# Substitutions in a nanobody against the biotinyl-binding domain of human acetyl-CoA carboxylase 2

The starting design is a 118-residue nanobody that sits across strands and neighbouring loops of its target, the biotinyl-binding domain of human acetyl-CoA carboxylase 2. All structures and outcomes here are computed, and none is measured.

Target: FEKENDPTVLRSPSAGKLTQYTVEDGGHVEAGSSYAEMEVMKMIMTLNVQERGRVKYIKRPGAVLEAGCVVARLE

Starting binder: EVQLVESGGGLVQPGGSLTLSCAASGSISSIDIMAWYRQAPGKKRELVAGINRGGSTHYADSVKGRFTISRDNAKNSVYLQMNSLRAEDTAVYYCAVILSYSVNRAHWGQGTLVTVSS

The predicted pose of the binder on its target:
Amino acid sequence: FEKENDPTVLRSPSAGKLTQYTVEDGGHVEAGSSYAEMEVMKMIMTLNVQERGRVKYIKRPGAVLEAGCVVARLE
Amino acid sequence: EVQLVESGGGLVQPGGSLTLSCAASGSISSIDIMAWYRQAPGKKRELVAGINRGGSTHYADSVKGRFTISRDNAKNSVYLQMNSLRAEDTAVYYCAVILSYSVNRAHWGQGTLVTVSS
């Protein structure tokens, strides 16, 4: 599948592991803010949103992520 | 959109040194991880080294102690200092970046050839 360019579907940019969310489930974020962190190549990177909204968790911390998989949604 | 331009490859004798450079341009504010990969003929592309926005680094075991990755955030550039080069380091080296958001796409440069030969 070609990935949708929908900013409300928060996908992992890489294979790796979701380590934690930086906002609570249902919490608000502003455009450009971090919503989670993941481990890639033994290093931590941030996952950011492009638009403001409420973050709804899909994956749980500790989950192994594939590139392009849905991690969370914006509502 | 991110564009990556690698440079610095060439022919070098065993034991020699090279510095690879990669400059990123375009929508660079989203870049978190910058990395170098390499691909030798007949082999799969492999990670050589990575560096995150905060400067934390990771190296493949085969290059630890010989290669150093560094990053200049003001110039949006990543460097690979390669010392004590060996024949097995011969490969096309690729710059790559990982974005903090959006679509699942690795952004790759076109590669720069490093040949280590007597």

Numbering runs sequentially along each chain, without an antibody scheme. Substitutions are always in the binder, and target residues are identified as such.

Target methionines M41, M43 and M45 form a hydrophobic patch, covered by binder residues I33, A35, L47, N52, H58 and I98. Beside it, binder D32 hydrogen-bonds to target T46, and binder N52 to the backbone of target I44. In CDR3, S100 pairs its backbone with that of target N48, while Y101 rests against target Q50.

## H58→Y and Y101→L

With H58→Y and Y101→L in place, the binder is predicted to fall far short of the start. H58 lies against target M41, K42 and M43, and Y101 meets target Q50, so separate parts of the interface change together. The variant has no reliable pose, and neither substitution can be blamed alone. The start remains the working design.

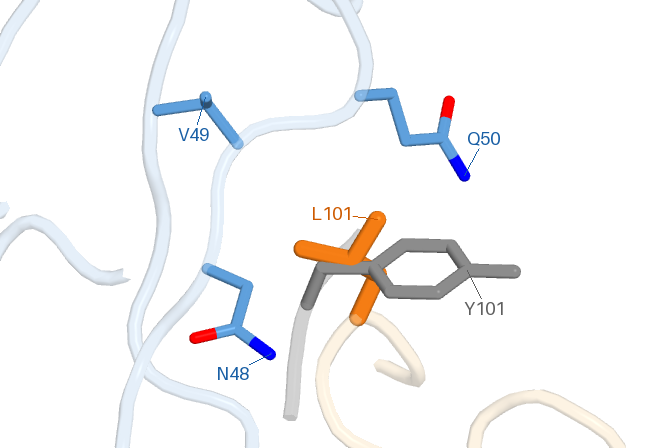
Y101→L beside target N48, V49 and Q50, with the old side chain gray, the new one orange and target residues blue. In every panel, a dashed line is a polar contact in that particular model; the discussion ignores those that don't recur across predictions.

## H58→W

The predicted consequence of H58→W is greatly weakened binding, and it is dropped. Tryptophan may be too bulky for the space histidine occupies against target M41, K42 and M43, although the new placement is too uncertain to confirm that.

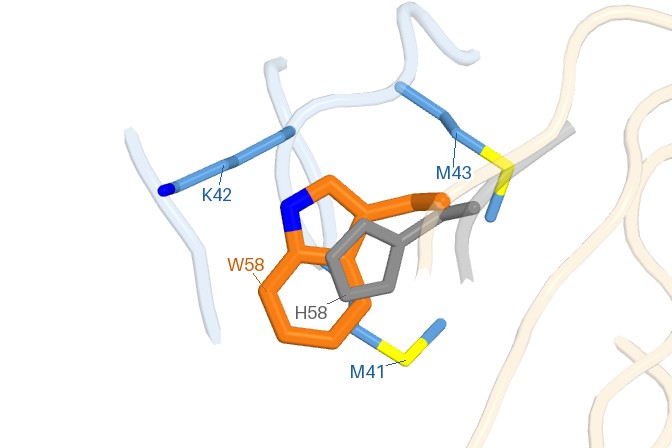
H58→W with target M41, K42 and M43.

## I98→F, S100→L, S102→H and R105→N

With I98→F, S100→L, S102→H and R105→N, the binder is expected to bind far less avidly. I98 normally fits against target P13, S14 and M45, with S100 alongside target N48, while S102 and R105 contribute little contact. Larger side chains could crowd this close approach, but no dependable pose shows it. None is kept.

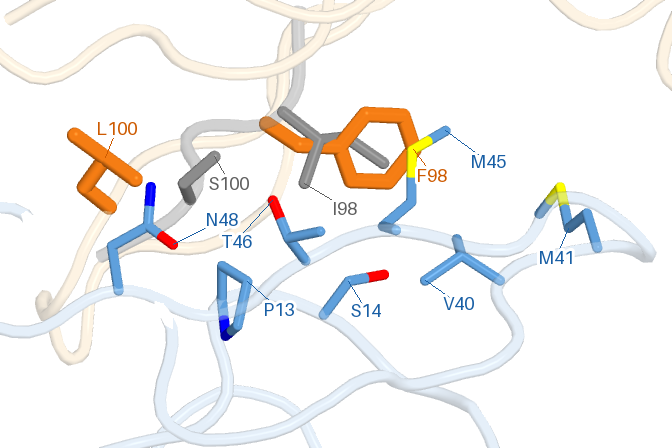
I98→F and S100→L among target P13, S14, M45, T46 and N48.

## I33→V and S56→M

The form carrying I33→V and S56→M performs far worse in prediction than the working design and is set aside. I33 nestles among target V40, M41, M43 and M45, whereas S56 only grazes target M43. The shorter valine might underfill the patch, but the pose is unresolved and the methionine could equally be responsible.

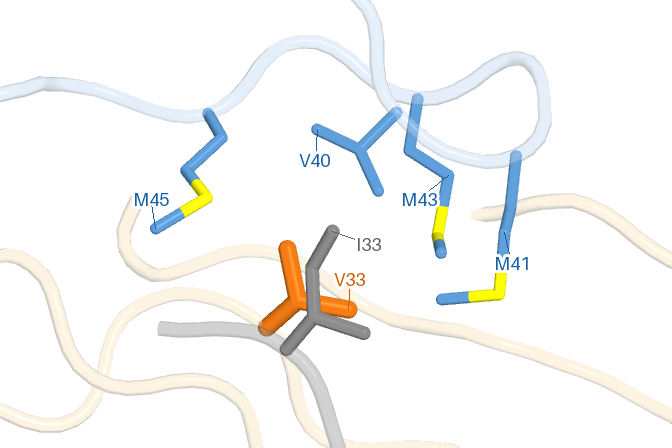
I33→V with target V40, M41, M43 and M45.

## Y101→Q

Predicted affinity for Y101→Q is severely compromised, so tyrosine stays. Its ring lies against target Q50, and the glutamine variant cannot be placed with confidence. The old contact alone does not explain so large a loss.

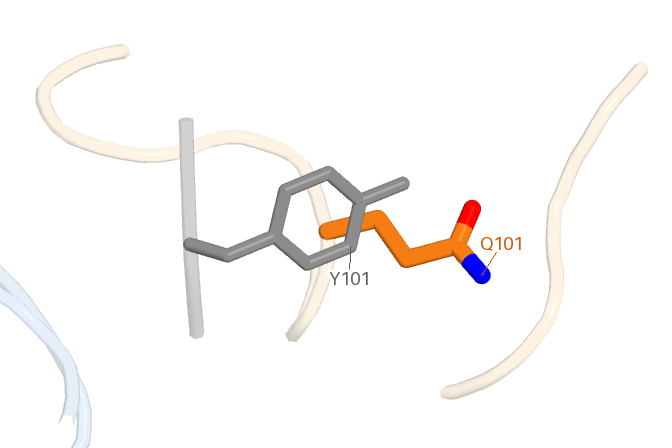
Y101→Q, with the old binder laid onto the new pose.

## H58→N and N104→S

With H58→N and N104→S in place, the modelled binder appears to outbind the working design. N58 keeps histidine's contacts with target M41, K42 and M43 and adds a hydrogen bond to the backbone of target M41. S104 gives up the contact with target G68 and just brushes target P13.

A compact amide suits an exposed backbone edge, making N58 the more plausible contributor, though it is not tested alone. Both substitutions enter the working design.

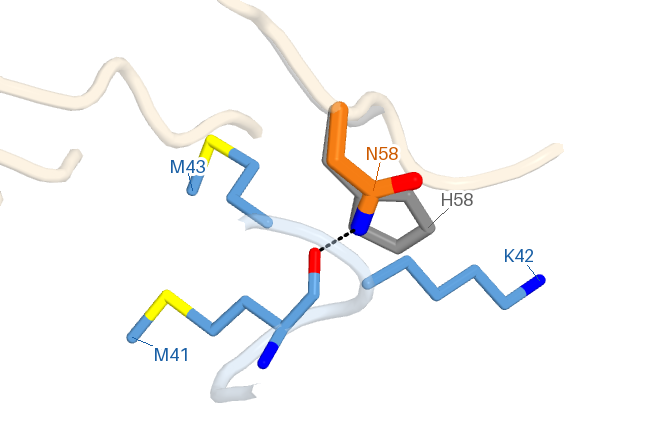
H58→N with target M41, K42 and M43.

## D32→Y, L99→Y, V103→S and S104→K

Together, D32→Y, L99→Y, V103→S and S104→K bring sharply weakened predicted binding and are discarded. They replace the aspartate bonded to target T46, the valine against target N5, and residues that only skim the surface. Losing the aspartate is a reasonable suspect, but there is no trustworthy pose to check.

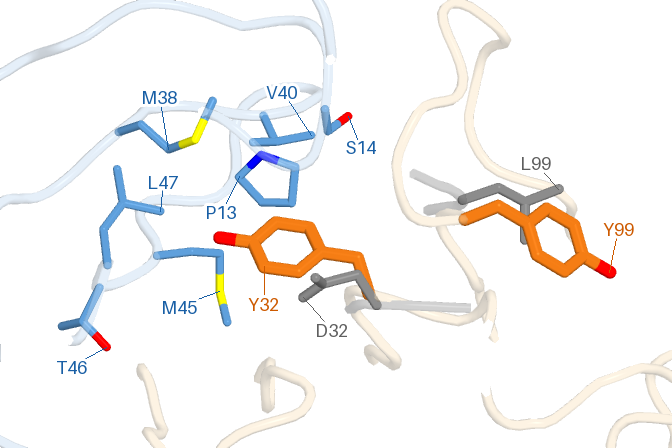
D32→Y and L99→Y near target P13, S14, M45 and T46, with the old binder laid onto the new pose.

## D32→G

With D32→G, the modelled binder probably binds less avidly, and aspartate is retained. Glycine loses the hydrogen bonds to the side chain and backbone of target T46 and hardly reaches target M45. I33 also slips off target M41, and N52 off target M43. New contacts from I98 to target M41 and from V103 to target E4 seem not to compensate.

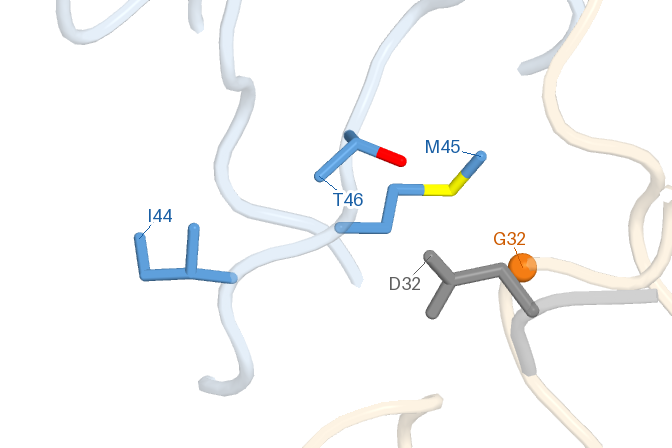
D32→G with target I44, M45 and T46.

## D32→F

The D32→F form is computed to perform far worse than the working design and is not kept. The binder adopts a different pose, with phenylalanine against target P13, S14 and M38. The ring cannot reproduce aspartate's hydrogen bonds to target T46, which suggests, as glycine does, that those bonds help position the binder.

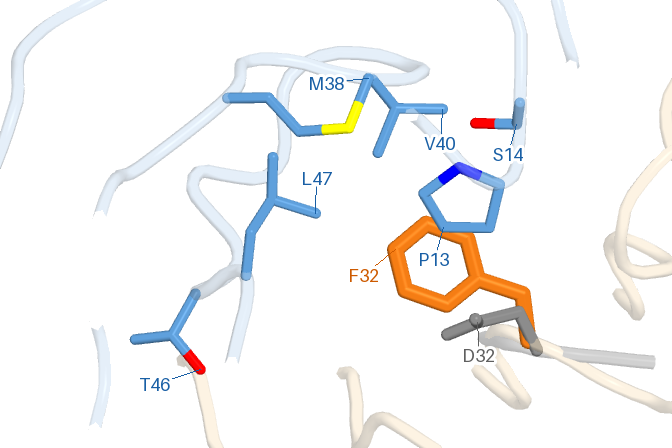
D32→F near target P13, S14, M38 and T46, with the old binder laid onto the new pose.

## I98→H, L99→Y, S102→E and V103→S

Predicted affinity with I98→H, L99→Y, S102→E and V103→S is heavily compromised, and the set is dropped. H98 hydrogen-bonds to target S14 and meets target M41, but loses isoleucine's packing on target P13 and M45. In the working design, S102 bonds to the backbone of target V9, whereas E102 bonds to target N5. Y99 stays peripheral and S103 has no lasting contact. The new hydrogen bonds apparently fail to repay what is lost.

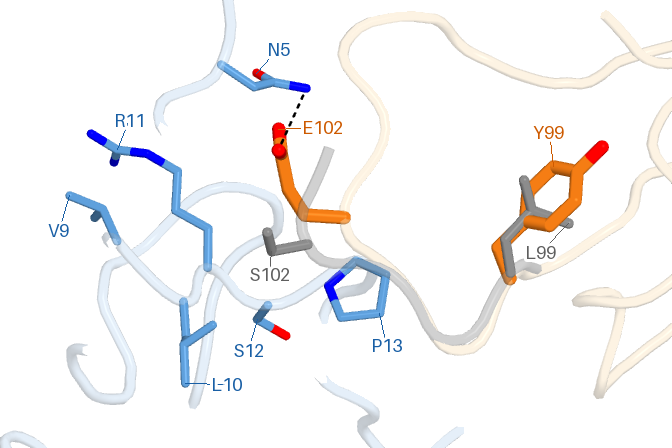
S102→E and L99→Y with target N5 and V9 through P13.

## Y101→G and S102→G

With Y101→G and S102→G in place, the binder is predicted to underperform the working design by a wide margin. The replaced residues contact target Q50 and target V9 through R11, respectively. Adjacent glycines may loosen the loop in this sequence, and no convincing pose emerges. The working design is unchanged.

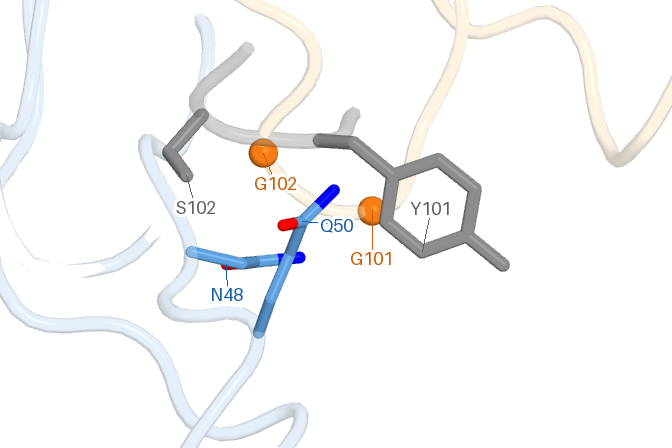
S102→G and Y101→G near target N48 and Q50, with the old binder laid onto the new pose.

## A35→Y and N52→I

The computed consequence of A35→Y and N52→I is much weaker binding, so neither is adopted. Tyrosine may not fit where alanine meets target M41, and isoleucine lacks an amide to bond with the backbone of target I44. With the pose uncertain, both explanations remain inferences.

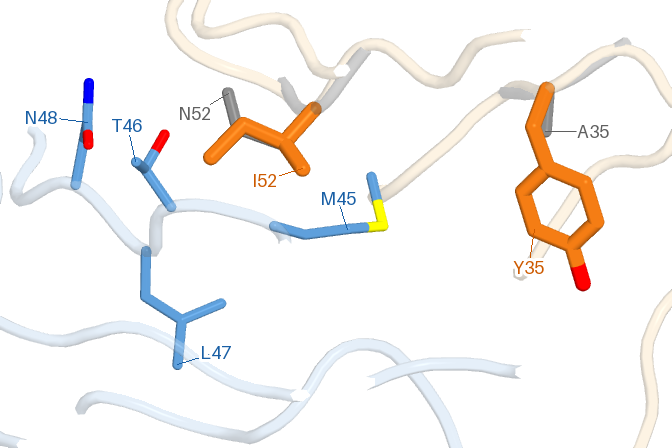
N52→I and A35→Y near target M45 through N48, with the old binder laid onto the new pose.

## Y101→S

With Y101→S, the binder is expected to bind about as before. Serine makes only glancing contact around target Q50, but S104 gains a hydrogen bond to the backbone of target G68, and R105 meets target F1. The ring seems dispensable here, perhaps because the loop compensates. The working design keeps Y101.

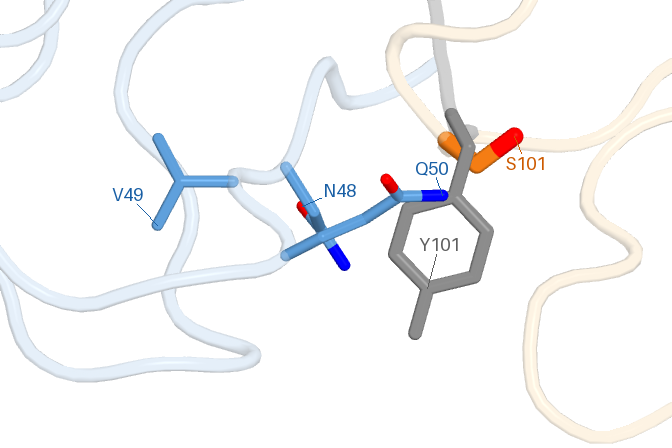
Y101→S with target N48, V49 and Q50.

## I51→T, S56→Y, I98→Y and S102→Y

The form with I51→T, S56→Y, I98→Y and S102→Y is predicted to perform on a par with the working design. Positions 51 and 56 still only skim target M43. Y98 keeps target S14 and M45 while trading target P13 for V40 and M41. Y102 loses the bond to target V9 but spreads over target R11, S12, P13 and G68. Gains and losses may cancel, and the set is not carried forward.

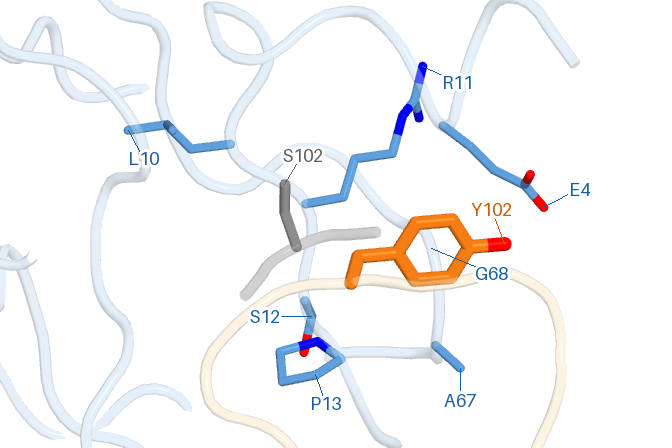
S102→Y among target R11, S12, P13 and G68.

## Y101→G, S102→G, V103→G and A106→M

Predicted affinity with Y101→G, S102→G, V103→G and A106→M is improved, and this becomes the working design. The glycines touch the target only lightly, giving up firmer contacts with target Q50, V9 through R11, and N5. Further along, M106 makes a backbone-to-backbone hydrogen bond with target P13, where alanine had no stable contact. S104 pairs likewise with target G68 and leans on target R11, although S100 loses its packing against target N48.

Y101→G and S102→G fare badly as a pair, so V103→G, A106→M or both make the difference. The loop plausibly rearranges to bring its backbone against the target.

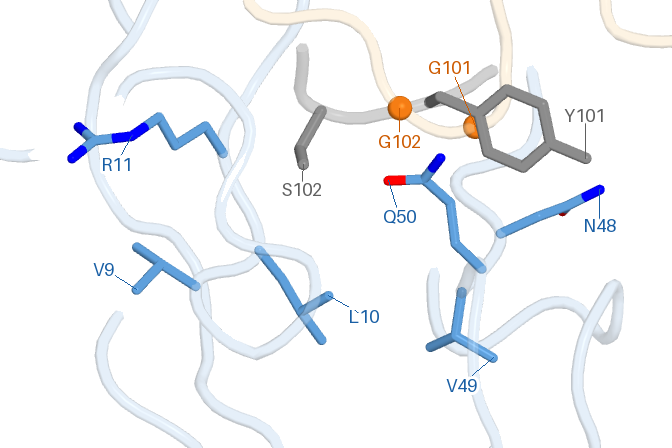
S102→G and Y101→G with target V9 through R11 and N48 through Q50.

## G101→S

With G101→S in place, the modelled binder appears to slightly outbind the working design, and serine is carried forward. S101 settles against target N48, which glycine only grazes. S100 also regains its packing there and hydrogen-bonds to the backbone and side chain of target T46. Being less flexible than glycine, serine may steady its neighbour.

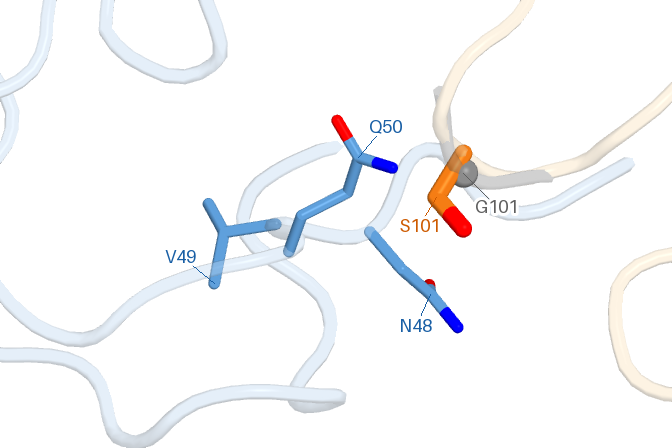
G101→S with target N48, V49 and Q50.

## I28→V, R53→S, S101→Y and G102→S

The predicted consequence of I28→V, R53→S, S101→Y and G102→S is weakened binding, so none is kept. Positions 28 and 53 have no persistent contact before or after. Y101 reaches target Q50 instead of N48, and S102 bonds to the backbone of target V9 and R11. Meanwhile, S100 loses its bonds to target T46, and N58 its packing on target M41. These losses may outweigh the gains, which include bonds from D32 to target T46 and from S100 to target N48.

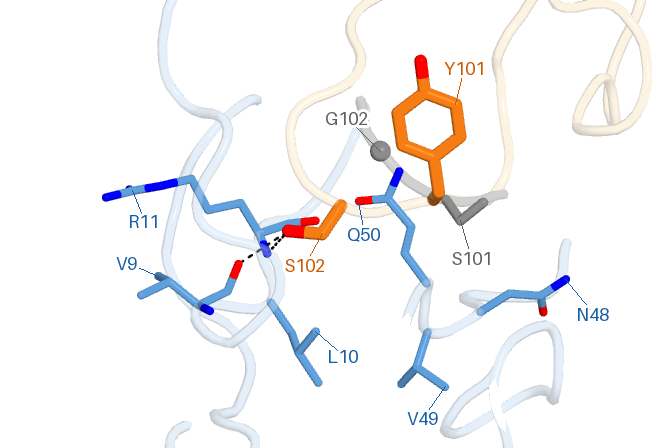
G102→S and S101→Y with target V9 through R11 and N48 through Q50.

## R105→K

With R105→K, the binder is expected to bind much as before, and arginine stays. Both positively charged side chains merely brush target P13 and A67. Elsewhere, D32 gains a bond to target T46, while N58 loses packing on target M41 and S104 on target R11, with little apparent net effect.

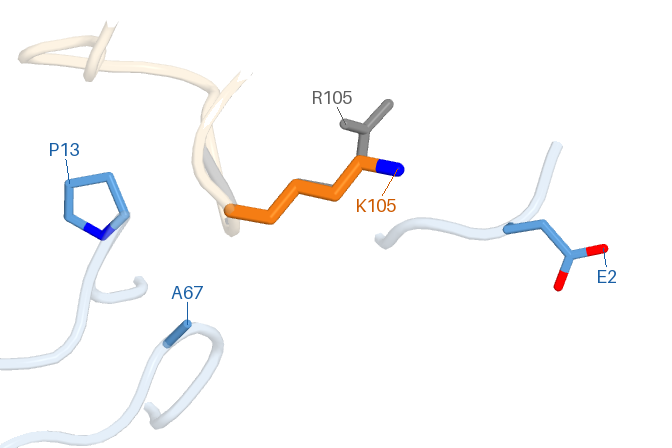
R105→K with target E2, P13 and A67.

## The resulting design and what the target wants

The best design overall carries H58→N, Y101→S, S102→G, V103→G, N104→S and A106→M, and is predicted to bind far better than the start. Its interface is confidently modelled and also includes binder Y37 against target M41 and binder S56 against target M43.

Final binder: EVQLVESGGGLVQPGGSLTLSCAASGSISSIDIMAWYRQAPGKKRELVAGINRGGSTNYADSVKGRFTISRDNAKNSVYLQMNSLRAEDTAVYYCAVILSSGGSRMHWGQGTLVTVSS

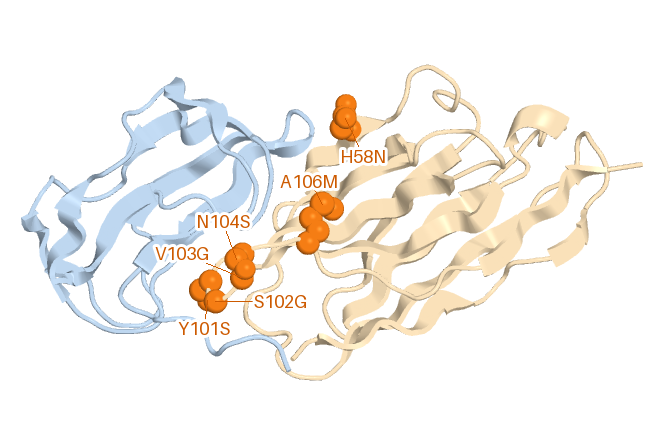
The whole final complex, with the target pale blue, the binder pale orange and side chains that differ from the start as orange spheres.

The predictions favor a close hydrophobic cover over target M41, M43 and M45, supplied by binder I33, A35, Y37, L47 and I98. Around it, they favor short polar residues that can reach the target backbone: D32 for target T46, N52 for target I44, N58 for target M41, and S100 for target T46 and N48. In CDR3, they prefer serine at 101 followed by glycines, in a loop where S104 and M106 pair their backbones with target G68 and P13.

They disfavor large aromatics at 58 and replacing D32 with a ring or, probably, glycine. Changes at 33, 35, 52 and 100 also fare poorly, though only tested in combinations. Above all, they favor judging CDR3 as a whole, since the same substitutions can belong to a much worse design or a better one depending on their neighbours.